Target, an isochorismatase-like domain-containing protein from a Thermoplasmata archaeon: MVEIQESSFGSITVRGRRYNHDVWILADGSVEERKGGYHMFLEAEVQTLIKKGTEVIVVGTGTSGCVEIDPSAEQLARARGIEIVCDITPRAVEEYNRLTSKGKKVAAAFHVTC

Starting binder, a nanobody: QVQLVESGGGSAQPGGSLRLSCAVSGSIENLLKLGWFRQAPGKQRELVARILRSDGRKNYADSVKGRFTISRDNGWNTVYLQSNSLKPEDSAVYYCNVRDYNERKRRMFFYWGQGTQVTVSS

Predicted starting complex, target first:
């Protein structure tokens, strides 16, 4: 079974539980509500997501790609040797599932609306 | 490699105007958007205006609607921001950005300029 079963406008289903808001998924698999960034993926989000031994961060930018990656977020991730992989949320979900299936320690931020 | 160079920043009085320009050069595979963002001290970087390549649609932050106009040249190599009726609240570093999609890597890439300061006296 893949980690993320579904994403649609306004929701995402992680390990059988549906969330009707943006989420962070930490590298240990815990799911939190994503707050503070809205349409910017922020350095503070990277500080949260690099906990728990993260190897890669996946960012879903929304169904229409409204989220931008703040350069300070990229700089912090790069300084820690962590790649940010970014796409529209439907494709980012596929990438998240692929990386976790390979045993990578993956953290994520998913914007579930536009 | 992609380079973005902003120009046109500076000081203005309230009610004044500035025209910002951003020259985009280098190899962009699949341009998705051109945009302007700004960041004031202690604040999150925020969208000011953007143009979508797919249909030419423009989006503006509510705080600048009716005062700022985004435009571009025909070749999508220069993006402009005409900033009219300036307010002290518009003071910030303004950044242009490009979103590119790399088909082979199946990834979005974001390119940012170094920024140009806009200062509106209070």
């Amino acid at each position: 079974m893949v980690e993320i079963q579904e994403s649609s406008f306004g929701s995402i289903t992680v390990r059988g539980r549906r969330y009707n808001h943006d989420v962070w998924i930490l590298a240990d698999g815990s799911v939190e509500e994503r707050k503070g960034g809205y349409h910017m993926f922020l350095e503070a989000e990277v500080q949260t997501l690099i906990k728990k031994g993260t190897e890669v961060i996946v960012v879903g930018t929304g169904t229409s790609g409204c989220v931008e990656i703040d350069p300070s977020a990229e700089q912090l991730a790069r300084a820690r040797g962590i790649e940010i992989v970014c796409d529209i949320t439907p494709r980012a979900v596929e990438e998240y599932n692929r990386l976790t299936s390979k045993g990578k320690k993956v953290a994520a931020a998913f914007h579930v609306t536009c | 490699q992609v380079q973005l160079v902003e120009s046109g920043g500076g000081s203005a009085q309230p009610g004044g105007s500035l025209r910002l320009s951003c020259a985009v050069s280098g190899s962009i595979e699949n341009l998705l958007k051109l945009g302007w963002f700004r960041q004031a001290p202690g604040k999150q970087r925020e969208l000011v205006a953007r143009i979508l390549r797919s249909d030419g649609r423009k989006n503006y932050a509510d705080s600048v609607k009716g005062r700022f106009t985004i435009s571009r040249d025909n070749g999508w190599n220069t993006v402009y921001l005409q900033s009219n009726s300036l307010k002290p609240e518009d003071s910030a570093v303004y950044y242009c950005n490009v979103r590119d999609y790399n088909e082979r890597k199946r990834r979005m890439f974001f390119y940012w300029g170094q920024g140009t300061q806009v200062t509106v006296s209070s």

The site on the target has three parts. A loop from Ser64 to Asp70 presents backbone groups and the acidic Glu68. A strand from Ile84 to Asp87 follows Glu83, with the helical Arg91, Glu95 and Arg98 nearby. Met40, Leu42 and Pro71 form a nonpolar patch. The nanobody meets the loop and strand mainly through CDR3, and the patch through its framework.

Numbering is sequential along each chain, with no antibody scheme applied. All structures and binding outcomes here are computed, and none is measured. Each variant changes the binder and is compared with the reference, the best design up to that point.

## Variant 1: tyrosine 101 to phenylalanine

The binder's Tyr101, in CDR3, packs against the target's Arg91. The predicted verdict on phenylalanine is sharply reduced binding. The ring only grazes target Asp87, and binder Met108 loses its backbone hydrogen bond to target Cys86. Removing the hydroxyl may unsettle CDR3 beside this charged surface.

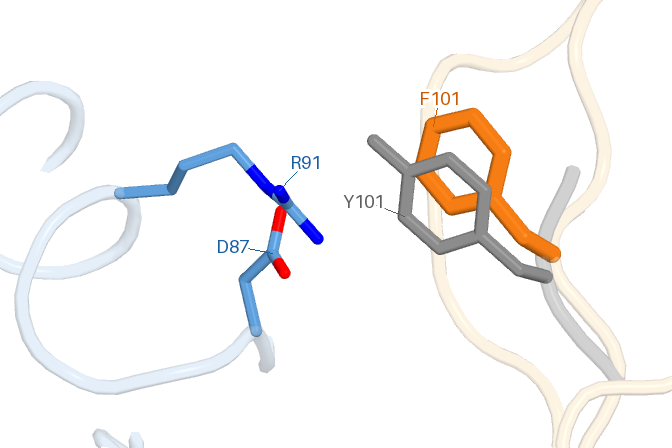
Tyrosine 101 to phenylalanine near Asp87 and Arg91, with the old side chain gray, the new one orange and target residues blue. These views use one predicted model apiece and draw its polar contacts as dashes; only those that persist from model to model count as bonds in the text.

## Variant 2: arginine 99 to leucine

Arg99, in CDR3, hydrogen-bonds to the target backbone at Gly65 and Val67 and forms a salt bridge with Glu68. Were the binder to take on leucine, the expected result would be a large loss of binding. The complex cannot be modelled with confidence, plausibly because leucine's side chain makes none of these polar bonds.

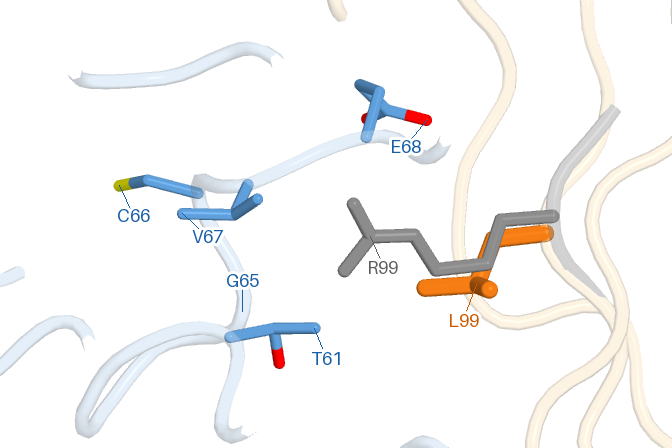
Arginine 99 to leucine beside the target's Gly65, Val67 and Glu68.

## Variant 3: methionine 108 to tyrosine

Met108, in CDR3, makes a backbone-to-backbone hydrogen bond with target Cys86 and packs along Cys86, Asp87 and Ile88. If tyrosine is put here, predicted binding goes down steeply. Of those contacts, only the one with Ile88 disappears. A rigid ring may fit less well than flexible methionine, though the contacts hardly explain so large a drop.

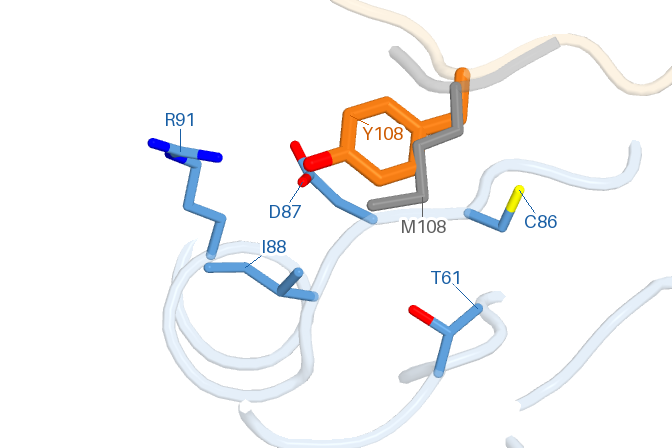
Methionine 108 to tyrosine beside the target's Cys86, Asp87 and Ile88.

## Variant 4: phenylalanine 110 to leucine

Phe110, in CDR3, rests on the target's Glu68, Ile69 and Cys86. Leucine is predicted to be a setback. It touches the same residues, while binder Arg107 gains a salt bridge to target Glu95 but nears the like-charged Arg98. Leucine may give up ring surface without adding a polar bond in return.

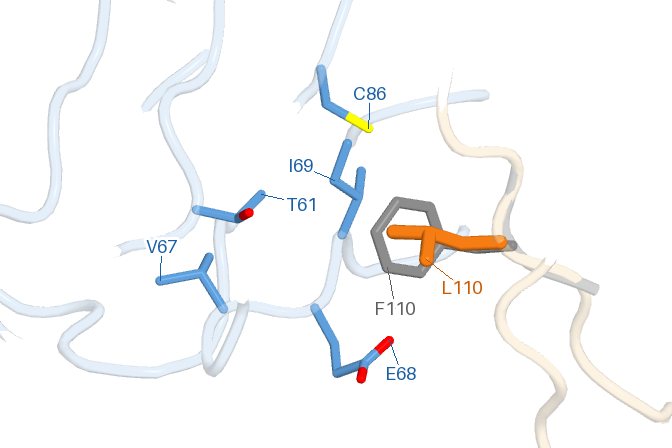
Phenylalanine 110 to leucine beside the target's Glu68, Ile69 and Cys86.

## Variant 5: arginine 50 to leucine

Arg50, in CDR2, only brushes the target's Gly65, Cys66 and Glu68. Computed affinity with leucine turns out lower. The binder shifts: Leu50 packs on target Cys66, binder Leu47 on His39 and Cys66, and binder Leu52 on Ser64. Meanwhile, binder Arg45 leaves Pro71 and Arg107 leaves Glu83 and Val85. The new packing apparently fails to repay those losses.

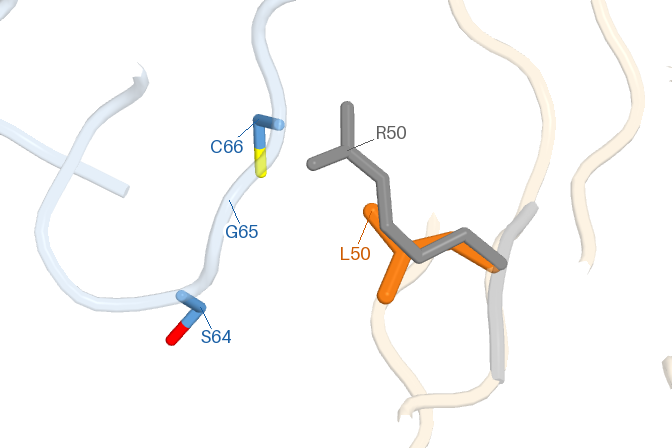
Arginine 50 to leucine near the target's Ser64, Gly65 and Cys66, with the old binder laid onto the new pose.

## Variant 6: lysine 33 to tyrosine

Lys33, in CDR1, hydrogen-bonds to the backbone of target Gly65. For the tyrosine variant, modelled affinity declines sharply. Tyr33 bonds to target Glu68 instead, which seems a poor exchange for the backbone bond and a positive charge near an acidic loop.

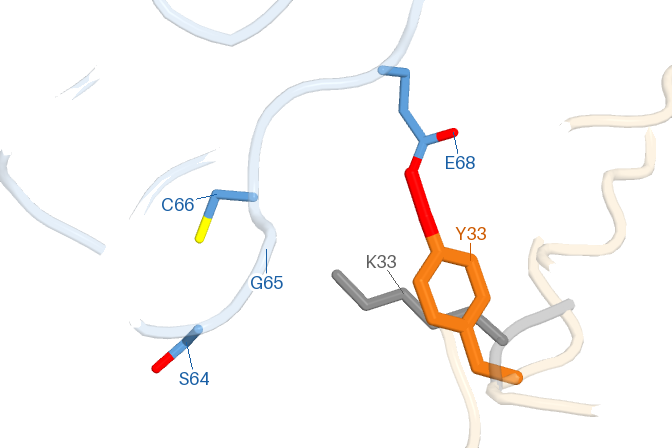
Lysine 33 to tyrosine beside the target's Gly65 and Glu68.

## Variant 7: arginine 107 to glutamate

Arg107, in CDR3, forms a salt bridge with target Glu83 and packs on Val85. The computed verdict on glutamate is greatly reduced binding. No reliable pose emerges, and repulsion between the new acid and Glu83 is a likely contributor.

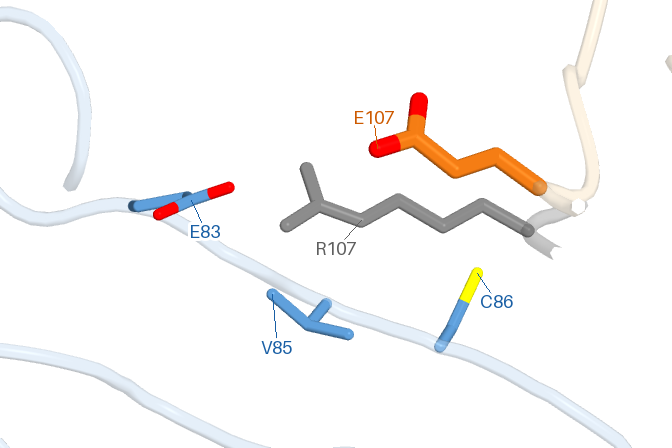
Arginine 107 to glutamate near the target's Glu83 and Val85.

## Variant 8: arginine 107 to leucine

The reference's Arg107 pairs with target Glu83 and lies against Val85. Were leucine to replace it, the prediction would be a large loss of binding. Leu107 keeps the Val85 contact but has no salt bridge. Binder Gln44 also loses its bond to the target's Gly37 backbone, and Met108 its packing on Cys86. Nonpolar contact alone seems insufficient here.

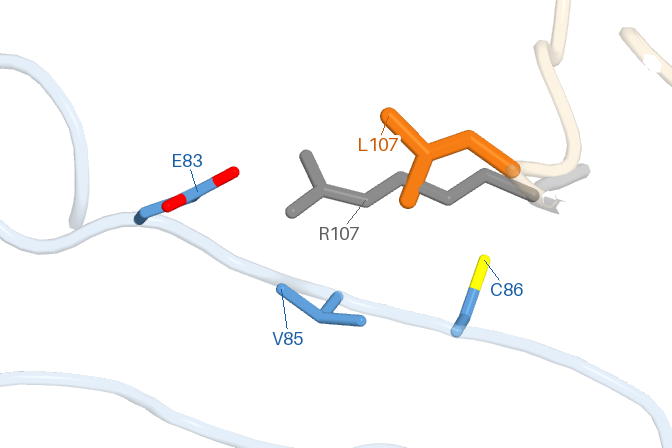
Arginine 107 to leucine near the target's Glu83, Val85 and Cys86.

## Variant 9: arginine 107 to histidine

This change again replaces the arginine that contacts target Glu83 and Val85. If histidine is introduced, predicted binding stays about flat. His107 hydrogen-bonds to the target's Ile84 backbone and packs on Val85 and Cys86. That suggests the salt bridge is replaceable, provided another polar bond holds the strand. The starting design remains the reference.

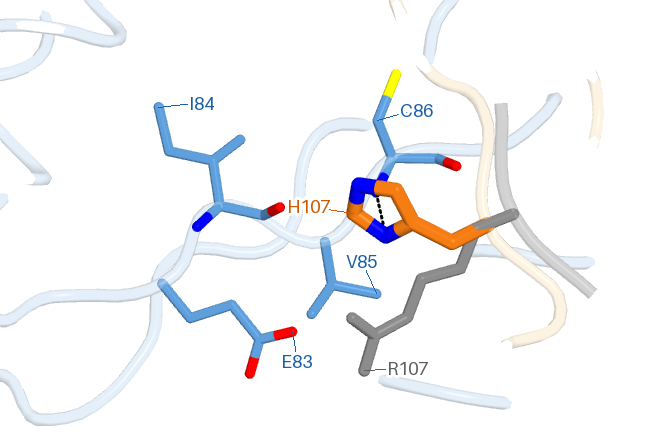
Arginine 107 to histidine along the target's Glu83, Ile84, Val85 and Cys86.

## Variant 10: lysine 33 to arginine

Lys33 donates a hydrogen bond to the target's Gly65 backbone. Arginine is predicted to be an improvement, and this variant becomes the reference. Arg33 makes the same bond, so the contacts do not explain the gain. Unlike tyrosine it preserves the charge, and its broad guanidinium group may suit the loop better than lysine's amine.

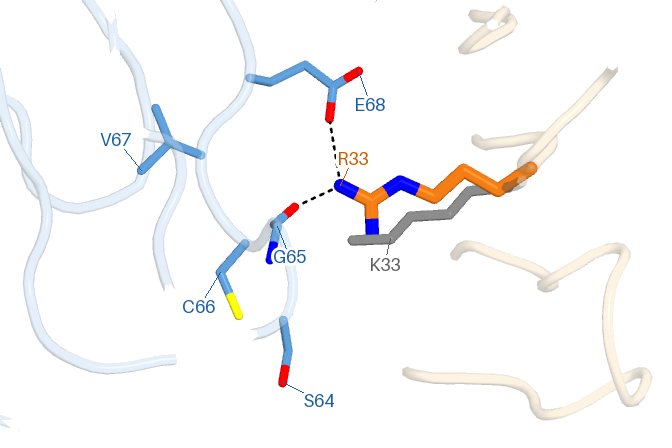
Lysine 33 to arginine beside the target's Gly65 and Glu68.

## Variant 11: phenylalanine 110 to aspartate

Phe110 packs on the target's Glu68, Ile69 and Cys86. Modelled affinity with aspartate turns out higher, and the change joins Arg33 in the reference.

Asp110 still touches Glu68 and adds a hydrogen bond to the Ile69 backbone. The salt bridge to Glu68 passes from binder Arg99 to Arg50, binder Trp112 gains contact with target Met40, and Met108 loses its packing on Cys86. An acid beside Glu68 looks unpromising, but nearby binder arginines may offset the charge. The backbone bond, which neither phenylalanine nor leucine makes, probably helps.

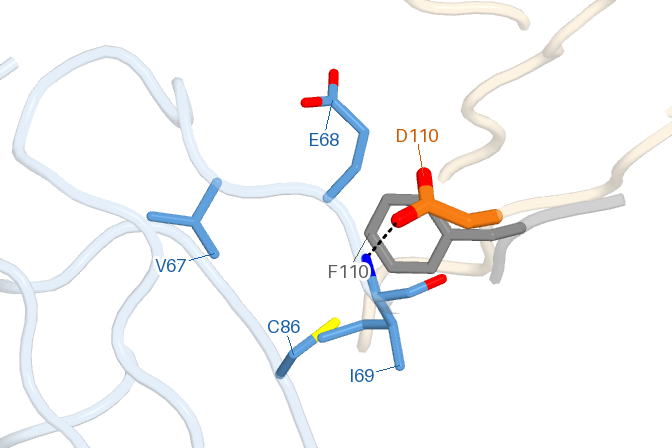
Phenylalanine 110 to aspartate beside the target's Glu68, Ile69 and Cys86.

## Variant 12: methionine 108 to isoleucine

Met108 now packs on target Asp87 and keeps its backbone bond to Cys86. For the isoleucine variant, predicted affinity declines steeply. The model finds no convincing placement. Isoleucine is also nonpolar, so shape may be the issue: branching next to the backbone could crowd the strand.

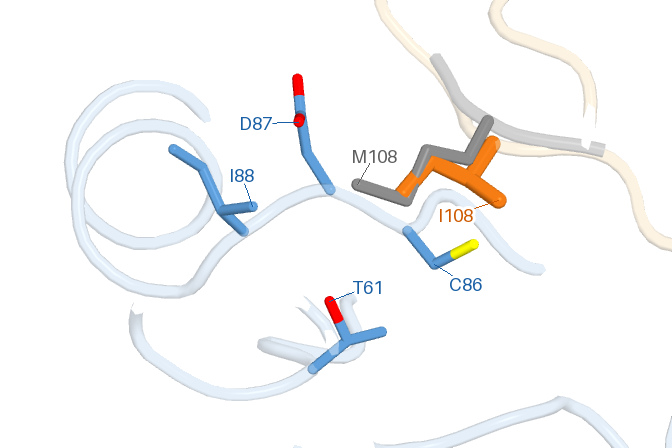
Methionine 108 to isoleucine near the target's Cys86 and Asp87, with the variant laid onto the earlier design's pose.

## Variant 13: arginine 99 to phenylalanine

Arg99 now packs on target Glu68 without a salt bridge and still bonds to the Gly65 and Val67 backbone. The modelled verdict on phenylalanine is much reduced binding. The pose is uncertain. The ring cannot donate hydrogen bonds, which points to the backbone bonds as arginine's main contribution.

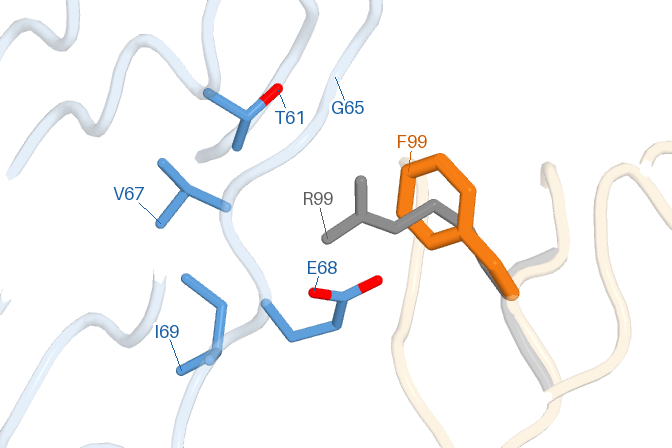
Arginine 99 to phenylalanine near the target's Gly65, Val67 and Glu68, with the variant laid onto the earlier design's pose.

## Variant 14: arginine 106 to asparagine

Arg106, in CDR3, makes only glancing contact with target Asp87. Were the binder to take on asparagine, the expected result would be a large loss of binding. No dependable pose is found. So light a contact does not explain this, although arginine's charge or reach may help position CDR3.

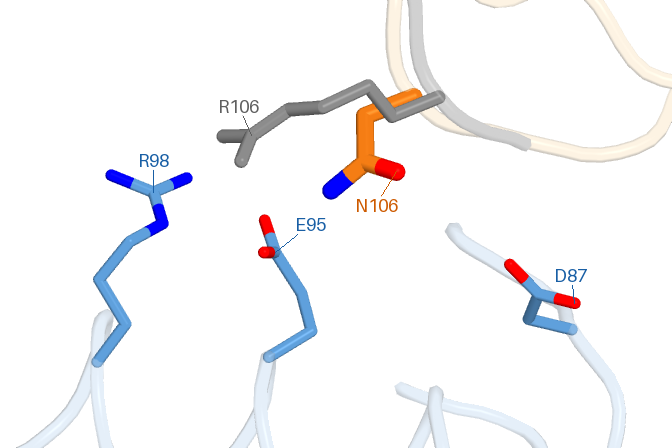
Arginine 106 to asparagine near the target's Asp87, Glu95 and Arg98.

## Variant 15: methionine 108 to glutamine

Met108 lies on target Asp87, with its backbone bonded to Cys86. If glutamine is substituted, computed binding falls a long way. The binder has no well-defined placement. Glutamine has similar length but a polar tip. Taken with tyrosine and isoleucine, it suggests that this position needs both flexibility and nonpolar character.

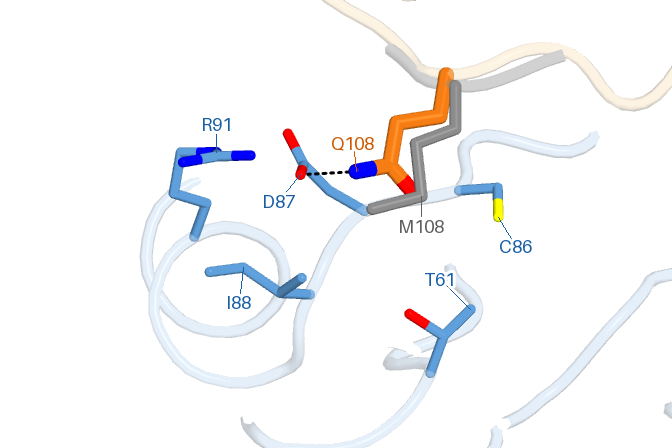
Methionine 108 to glutamine near the target's Thr61, Cys86 and Asp87.

## Variant 16: arginine 99 to threonine

Arg99 reaches the target backbone at Gly65 and Val67 and rests against Glu68. Threonine is predicted to be a major setback. The model cannot settle on a pose. Threonine can donate a hydrogen bond, but is probably too short to reach arginine's partners.

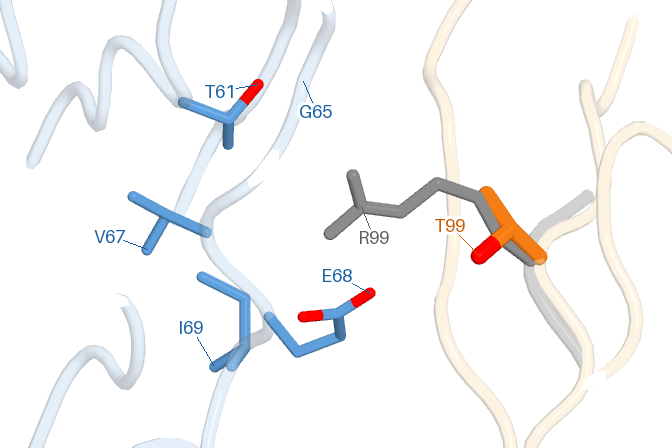
Arginine 99 to threonine near the target's Gly65, Val67 and Glu68, with the variant laid onto the earlier design's pose.

## Variant 17: arginine 106 to aspartate

Arg106 sits at the fringe of target Asp87. Predicted affinity with aspartate turns out far lower, with no trustworthy pose. Repulsion from target acids is possible, but neutral asparagine also fares badly, so the loss of arginine itself is the simpler inference.

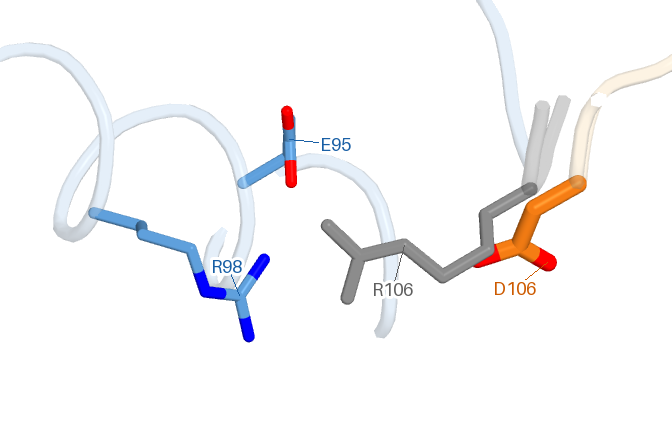
Arginine 106 to aspartate near the target's Glu95 and Arg98.

## Variant 18: arginine 99 to tyrosine

Arg99 ties CDR3 to the target's Gly65 and Val67 backbone, beside Glu68. For the tyrosine variant, computed affinity declines sharply. The placement is again unresolved. Tyrosine has reach and a hydroxyl, but apparently cannot stand in for a charged group that donates several hydrogen bonds at once.

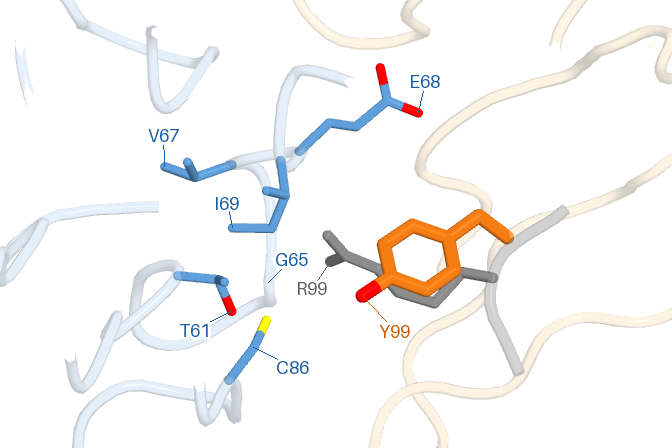
Arginine 99 to tyrosine near the target's Gly65, Val67 and Glu68.

## Variant 19: tyrosine 101 to arginine

In the current reference, Tyr101 only skims the target's Asp87 and Arg91. The predicted verdict on arginine is improved binding, and the change is carried forward.

Arg101 forms a salt bridge with Asp87 and packs on Arg91 despite their like charges. Binder Glu103 gains a salt bridge to Arg91, which may ease that repulsion, and Met108 gains packing on target Thr61 and Cys86. Together with the phenylalanine result, this suggests that the position benefits from a polar tip.

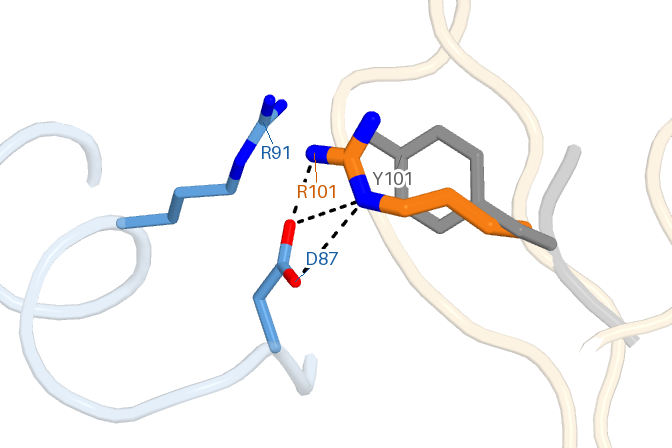
Tyrosine 101 to arginine beside the target's Asp87 and Arg91.

## The resulting design

The best design overall: QVQLVESGGGSAQPGGSLRLSCAVSGSIENLLRLGWFRQAPGKQRELVARILRSDGRKNYADSVKGRFTISRDNGWNTVYLQSNSLKPEDSAVYYCNVRDRNERKRRMFDYWGQGTQVTVSS

It carries lysine 33 to arginine, phenylalanine 110 to aspartate and tyrosine 101 to arginine. Its modelled interface is confident, and it is predicted to bind far better than the start.

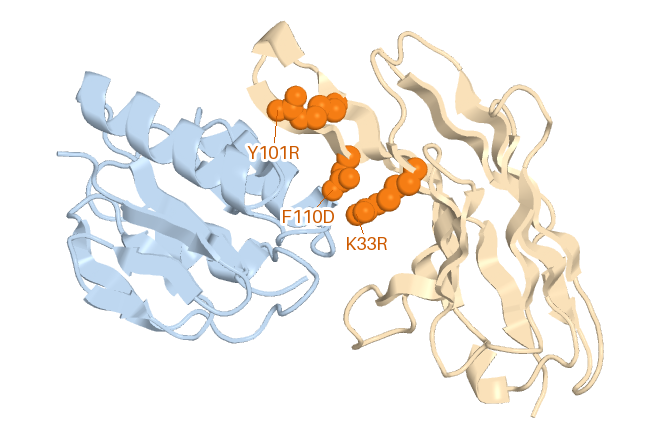
The whole final complex, with the target pale blue, the binder pale orange and the side chains that differ from the start as orange spheres.

## What this target wants

At the target's loop, the predictions favor hydrogen bonds to exposed backbone, with positive charge around Glu68. Binder Arg99 holds Gly65 and Val67, and no tested replacement is tolerated. Arg33 also holds Gly65, and in the final model both it and Arg50 form salt bridges with Glu68. Position 110 does best with a small hydrogen-bond acceptor, aspartate, facing the Ile69 backbone.

Along the target's strand, they favor flexible, nonpolar methionine at binder position 108, with its backbone paired to Cys86. Position 107 needs a polar bond, from arginine or histidine. Arginine at 101 pairs with target Asp87, while binder Glu103 meets Arg91. Arg106, which ends up against target Glu95 and Arg98, is worth keeping even though its role is unclear.

The binder's framework residues Phe37, Gln44, Arg45 and Trp112 cover the target's Met40, Leu42 and Pro71 patch. They are never varied, so their preferences are unknown.

The predictions argue against an acid at 107, short side chains at 106, and ringed, branched or polar replacements at 108. Above all, they disfavor trading the binder's charged or hydrogen-bonding groups for nonpolar ones, even where the existing contact looks slight.